The target is an RsmD family RNA methyltransferase from Brevibacterium luteolum.

Target sequence (residues written without a prefix): MDLIFADPPYPMPEAEVTAILDACVPLLRDPAALIVFERSSRSPEPRLPERLEVFRHKKVGETALWFLQLRE

Starting antibody Fv (H: for heavy, L: for light, each chain numbered sequentially): VH: EVQLVESGGGLVQPGGSLRLSCAASGFTFSSSYIHWVRQAPGKGLEWVARIYPDTGVARYADSVKGRFTISADTSKNTAYLQMNSLRAEDTAVYYCAKGLRRSPGAFLEVWGQGTLVTVSS VL: DIQMTQSPSSLSASVGDRVTITCRASQDVEISFLTYLAWYQQKPGKAPKLLIYWEDELQSGVPSRFSGSGSGTDFTLTISSLQPEDFATYYCQQSGRLPWTFGQGTKVEIK

This is the structural model for those sequences.
């Protein structure tokens, strides 16, 4: 199972977050591969590129984890 | 409705071969994980193999590696399990199952009713 | 391989009882805050049915009397008030590391 952990530096414009996630899409070679995207729990859901979707969301203290997979 | 129907089970001698089919309907087959899980009579469940039909990427349990091949034909919405070099311990009901979408195929949300394979002299 | 050991192997209970089944994994099944642990119910002559995934998430259509919990390597399926239709064999399953493995099963019988 391929796993990519994305923890972009703060602060970062939302458009750059989307671009980083889009750059990760070609790296998801196994369809079971996923991205764990970490950001502040005060930040909104990340704006995803078209090919990604959220399948799970968790709050761990002050941190939000967004679990991303390839869209059908 | 989401449905999986297994076929192709039967009696086969040790060393023989058999091909199982899993016909799928009611969901997007090409982008859904398809698994085979077996259950020996009176025993528990054993995961056998999985495939992602769109890419053909497959994974196997160590007990069947080199002997079994999982494949998929997206034009027919059907997965297959080619079983070669069969042994008595391969005797089981074979289920196909669909992976849960919200868990990148890690959990088995829909199961067929199974097909019995008996390996006996 | 990760061994999944269930306890007890069988139990007898009455309708209305609170039933607890445990599952112990030989290795941690949590990867990056995702716990790859599921519970299945199987009745004689039928295919298994998914009850719980991600350790504690209830599958659609499963009654709320079923719940999952756990930490580390120890996991629990709880039936808060046993119903006649709950007499079955229950399996835990890990899918964090290949090969995916099931517990040996726990048979819940009517007392």
């Amino acid at each position: 199972m391929d796993l990519i952990f994305a923890d972009p530096p703060y602060p970062m414009p939302e458009a750059e977050v989307t671009a980083i996630l889009d750059a990760c899409v070609p790296l998801l070679r196994d369809p079971a591969a996923l991205i764990v995207f970490e950001r502040s729990s005060r930040s909104p859901e990340p704006r995803l590129p078209e090919r990604l979707e959220v399948f799970r969301h968790k709050k761990v203290g002050e941190t939000a984890l967004w679990f991303l997979q390839l869209r059908e | 409705e989401v449905q999986l129907v297994e076929s192709g089970g039967g009696l086969v001698q040790p060393g023989g071969s058999l091909r199982l089919s899993c016909a799928a309907s009611g969901f997007t087959f090409s982008s859904s994980y398809i698994h085979w899980v077996r259950q020996a009579p009176g025993k528990g469940l054993e995961w056998v193999a999985r495939i992602y039909p769109d890419t053909g990427v497959a994974r196997y349990a160590d007990s069947v590696k080199g002997r079994f091949t999982i494949s998929a034909d997206t034009s027919k919405n059907t997965a297959y399990l080619q079983m070669n070099s069969l042994r008595a311990e391969d005797t089981a009901v074979y289920y196909c199952a669909k992976g849960l979408r919200r868990s990148p195929g890690a959990f088995l949300e829909v199961w067929g009713q199974g097909t019995l394979v008996t390996v006996s002299s | 391989d990760i061994q999944m050991t269930q306890s007890p192997s069988s139990l007898s209970a009455s309708v209305g009882d609170r039933v607890t089944i445990t599952c112990r994994a030989s290795q941690d099944v949590e990867i990056s805050f995702l716990t790859y642990l599921a519970w299945y119910q199987q009745k004689p002559g039928k295919a298994p049915k998914l009850l719980i995934y991600w350790e504690d998430e209830l599958q659609s259509g499963v009654p709320s009397r079923f719940s999952g919990s756990g930490s580390g390597t120890d996991f629990t399926l709880t039936i808060s008030s046993l119903q006649p239709e709950d007499f079955a064999t229950y399996y835990c399953q890990q899918s964090g590391r290949l090969p995916w493995t099931f517990g040996q099963g726990t048979k819940v019988e009517i007392k």

Every structure here, and every gain or loss in binding, is computed rather than measured.

The first trial evaluates L:I31->D with L:S32->P, and the result is a looser predicted binder than the starting design. In CDR-L1, L:I31 grazes target L3 and L:S32 rests against it. The variant cannot be placed reliably, but a charge and a rigid proline may be awkward beside this leucine.

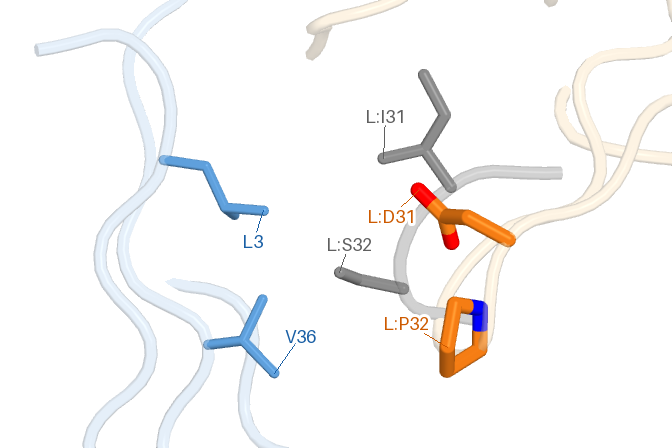
L:I31->D and L:S32->P near L3 and V36, with old side chains gray, new ones orange and target residues blue. Dashes in these pictures mark polar contacts in a single prediction; the discussion ignores those that don't recur across predictions.

The predicted verdict on H:R101->Q with H:R102->T is reduced binding. In CDR-H3, H:R101 forms salt bridges with E53 and E72 and hydrogen bonds to Q69 and the L70 backbone, while H:R102 only brushes F55. No dependable complex emerges. I suspect the loss of charge facing the glutamates, though both arginines go together.

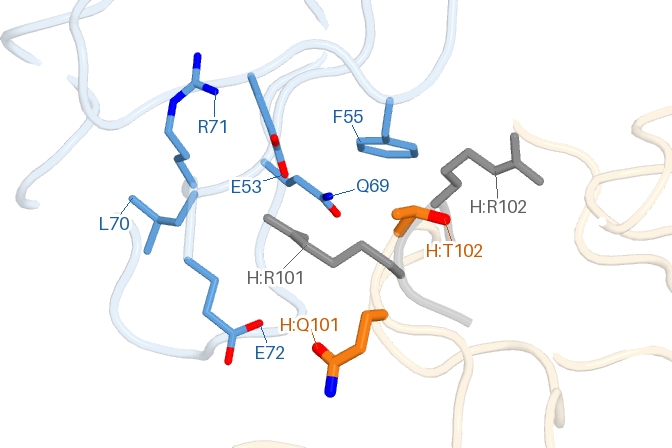
H:R101->Q and H:R102->T with E53, F55, Q69, L70, R71 and E72.

With H:S103->G and L:S32->N, predicted binding improves over the starting design. H:S103 has no persistent contact, whereas the glycine hydrogen bonds to Q69 through its backbone. H:R101 adds a bond to Q69, H:R102 gains one to the F55 backbone, and L:N32 lies against L3 as the serine does. Glycine may let CDR-H3 settle closer to the target strands, but the two effects are not separated. This becomes the current lead.

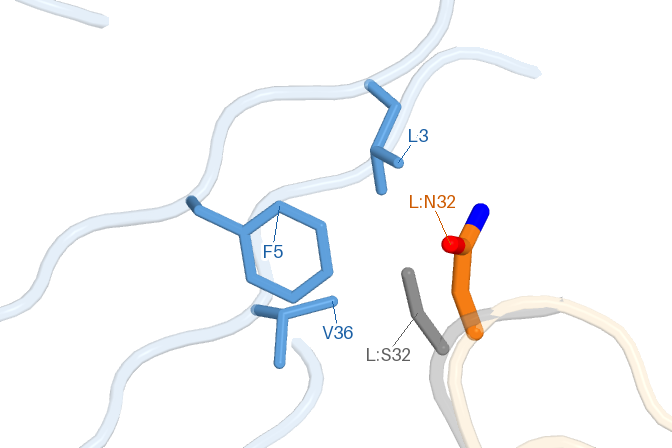
L:S32->N beside L3, F5 and V36.

Next come H:R101->T and L:L34->M, giving a far looser predicted binder than the current lead. Threonine lacks the reach and charge for the arginine's network, and methionine replaces a branched CDR-L1 leucine seated against F55 and F67. With no trustworthy model of the complex, either could be responsible.

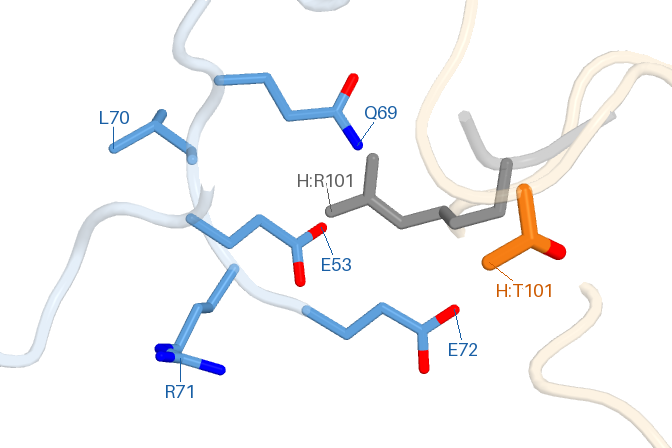
H:R101->T, laid onto the earlier design's pose, with E53, Q69, L70, R71 and E72.

For H:R101->K with H:R102->Y, the computed verdict is reduced binding. Lysine stays positive but only skims E53, Q69 and E72, without the salt bridges or hydrogen bonds. Tyrosine keeps contact with F55 but loses the bond to its backbone. Charge alone seems insufficient at H:101, where arginine's broad guanidinium group can serve several partners at once.

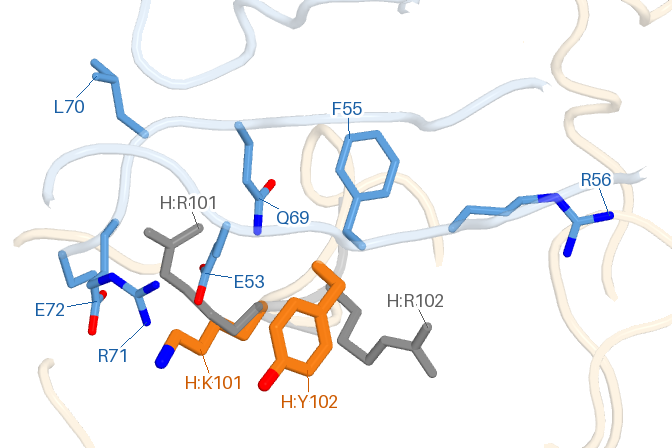
H:R101->K and H:R102->Y with E53, F55, R56, Q69, L70, R71 and E72.

The single mutation H:R101->Y weakens predicted binding relative to the current lead. The ring leans on Q69, and the salt bridges and hydrogen bonds disappear. This isolates the arginine's value and suggests that bulk cannot replace its polar interactions.

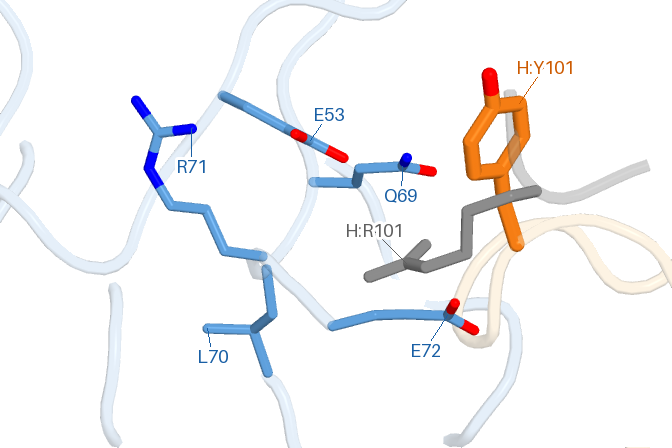
H:R101->Y among E53, Q69, L70, R71 and E72.

The next trial tests L:W54->Y, and the result is a tighter predicted binder than the current lead. Both rings at this CDR-L2 position lie against F55 and R56, but the tyrosine variant adds a backbone hydrogen bond with R56. The smaller ring probably allows a closer fit while preserving the packing. The tyrosine is carried forward.

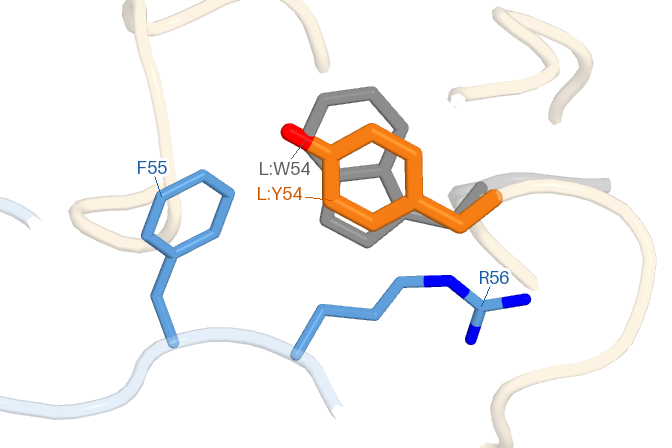
L:W54->Y against F55 and R56.

The verdict on L:N32->A with L:Y54->W is reduced predicted binding. Alanine still meets L3, but restoring tryptophan removes the hydrogen bond with R56, and L:L34 loses a contact with R56 too. The previous trial makes the tryptophan a likely cause, leaving alanine's share unclear.

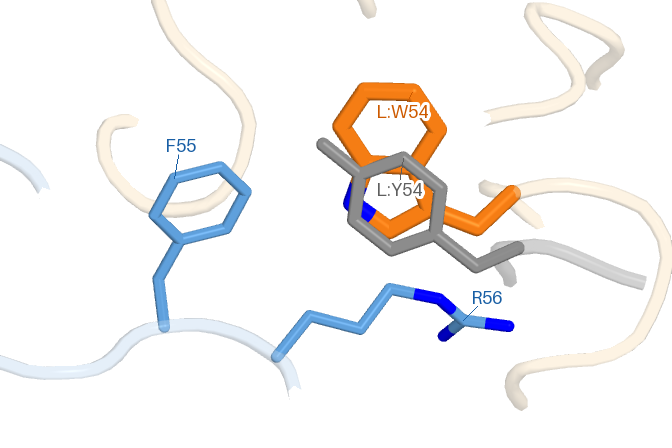
L:Y54->W against F55 and R56.

With L:N32->H and L:F33->I, predicted binding falls far below the current lead. L:N32 sits against L3, while L:F33 covers L65 and F67 and makes a backbone hydrogen bond with K58. The variant's placement is uncertain. Isoleucine may cover this hydrophobic patch poorly, or histidine may crowd L3.

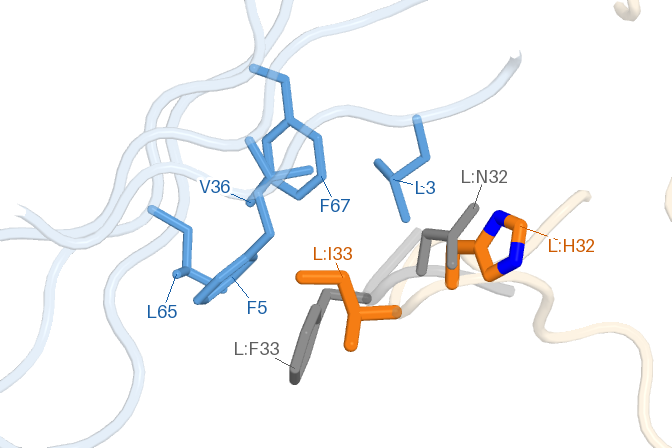
L:N32->H and L:F33->I with L3, F5, V36, L65 and F67.

Then H:G103->A is evaluated alone, yielding a far looser predicted binder than the current lead. The glycine backbone bonds to Q69, and with just a methyl group added, no convincing complex is found. Since serine also lacks that bond, I infer that it needs either the space or the backbone angles that glycine allows.

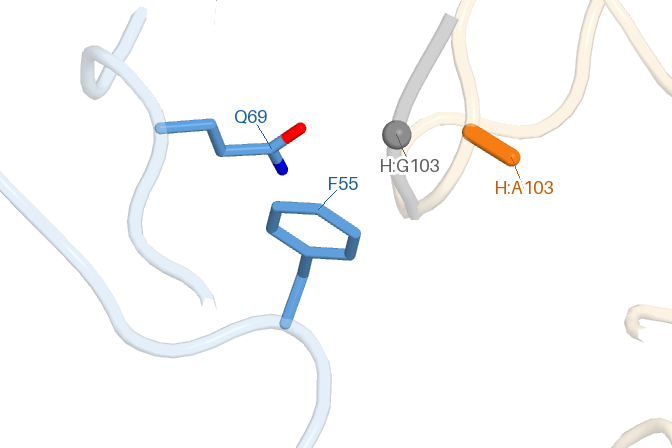
H:G103->A near F55 and Q69.

The computed verdict on H:R102->K with H:A106->D is improved binding. Lysine lies against F55 as arginine does, and neither residue at H:106 holds a lasting target contact. The changes are nearby: H:R101 recovers an E53 salt bridge that has lapsed in the current lead, H:P104 trades A32 for F55, and L:L34 lets go of R56. The benefit may therefore come from repositioning CDR-H3. Both mutations join the current lead.

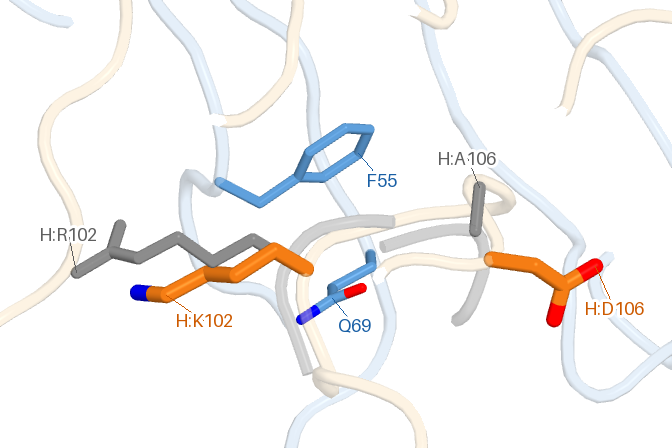
H:R102->K and H:A106->D with F55 and Q69.

With L:F33->W and L:D56->T, predicted binding weakens relative to the current lead. Tryptophan extends the contact from L65 and F67 to F5 and V36, while threonine turns a CDR-L2 salt bridge with R56 into a hydrogen bond. H:R101 regains its bridge to E72, and L:E57 settles against R56. The extra contacts do not pay off, perhaps because the lost charge matters more or the larger ring fits less comfortably.

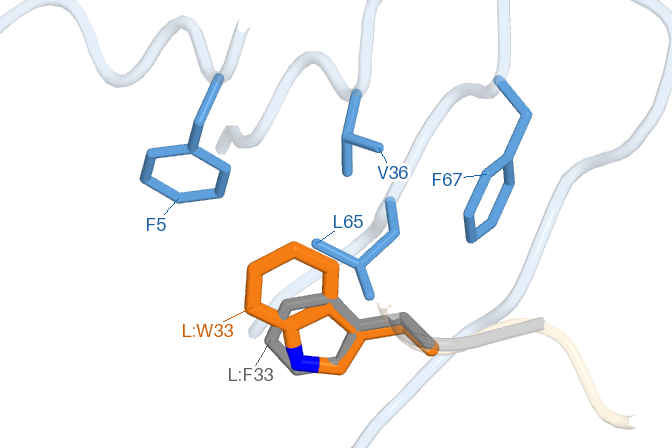
L:F33->W with F5, V36, L65 and F67.

Now H:S31->D is tested, and it gives a looser predicted binder than the current lead. This CDR-H1 serine grazes E72, whereas the aspartate grazes P31. H:Y33 picks up contact with P31 and H:P104 with A32, but H:R101 loses its E53 salt bridge. An added negative charge near the target's glutamates plausibly shifts the fit.

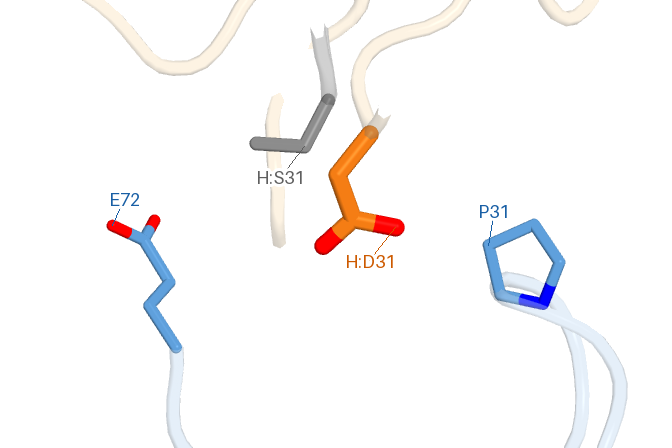
H:S31->D near P31 and E72.

The predicted verdict on H:G103->S with H:P104->V is greatly reduced binding. Serine gives up the Q69 bond, and valine touches A32 in place of the proline's partners, target L34 and F55. H:R101 also loses its E53 salt bridge and its backbone bond with Q69. Replacing both glycine and proline probably reshapes the loop that presents the arginine.

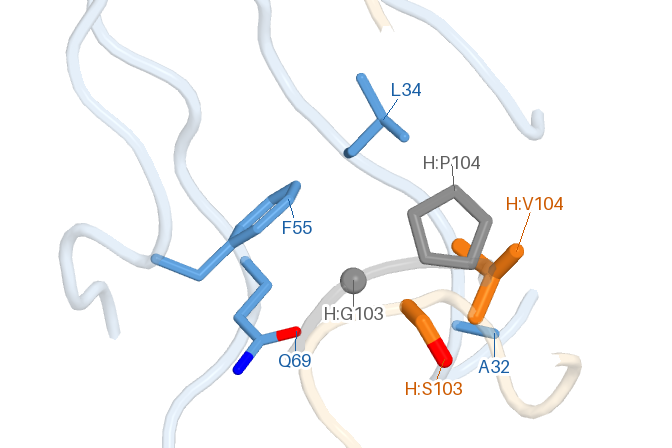
H:G103->S and H:P104->V with target A32, L34, F55 and Q69.

The reversion H:K102->R weakens predicted binding relative to the current lead. Arginine keeps the F55 contact and adds a hydrogen bond to its backbone, and H:P104 regains A32, so the contacts do not explain the loss. It does show that lysine is preferred when H:D106 is present.

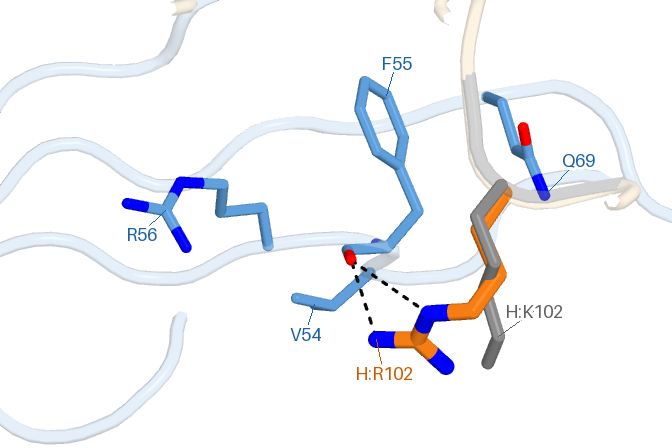
H:K102->R with V54, F55, R56 and Q69.

The pair H:P104->M and L:L34->M produces a far looser predicted binder than the current lead. The proline nestles against target L34 and F55, and L:L34 against F55 and F67. The variant has no reliable placement. Flexible methionines may fit this surface less well than compact side chains, though neither is tested alone.

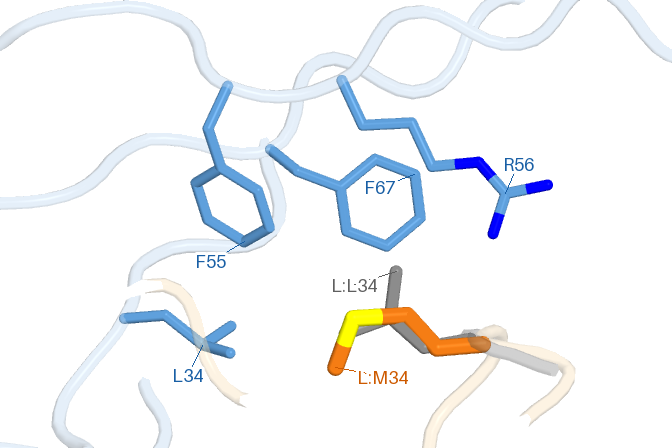
L:L34->M with target L34, F55, R56 and F67.

The best design overall carries H:R102->K, H:S103->G, H:A106->D, L:S32->N and L:W54->Y. It is predicted to bind far better than the starting design, with moderate confidence in the modelled interface.

Final sequence: VH: EVQLVESGGGLVQPGGSLRLSCAASGFTFSSSYIHWVRQAPGKGLEWVARIYPDTGVARYADSVKGRFTISADTSKNTAYLQMNSLRAEDTAVYYCAKGLRKGPGDFLEVWGQGTLVTVSS VL: DIQMTQSPSSLSASVGDRVTITCRASQDVEINFLTYLAWYQQKPGKAPKLLIYYEDELQSGVPSRFSGSGSGTDFTLTISSLQPEDFATYYCQQSGRLPWTFGQGTKVEIK

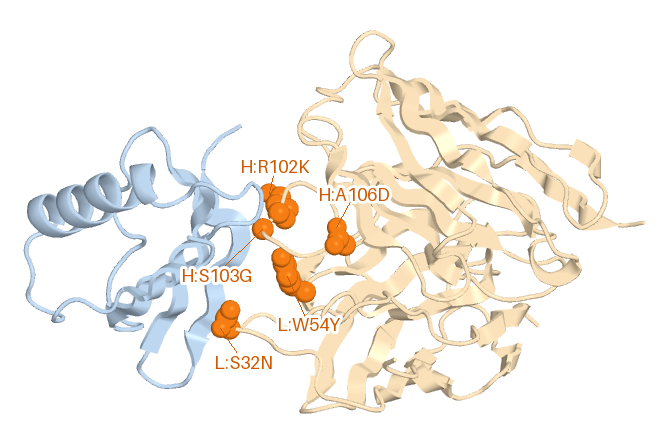
The final complex, with the target pale blue, the binder pale orange and side chains that differ from the start as orange spheres.

For this target, the predictions favor a binder that covers the hydrophobic face of its strands and answers the charges on either side. The clearest preferences are arginine at H:101 for E53, Q69 and L70, glycine at H:103 for the backbone bond to Q69, and tyrosine at L:54 for F55 and R56. Lysine is favored over arginine at H:102 alongside H:D106, whose own contribution remains unresolved.

The modelled packing comes from compact H:P104 and L:L34 around F55 and aromatic L:F33 over L65 and F67, with L:N32 at L3 and H:Y52 at P31. Acidic L:D56 and L:E57 pair with R56. These are sensible to keep, although none is tested by a single mutation.

The predictions argue against replacing H:R101, adding a side chain at H:103, restoring tryptophan at L:54 or placing aspartate at H:31. Extra contacts are a poor guide on their own, particularly when a salt bridge to E53 or R56 is lost along the way.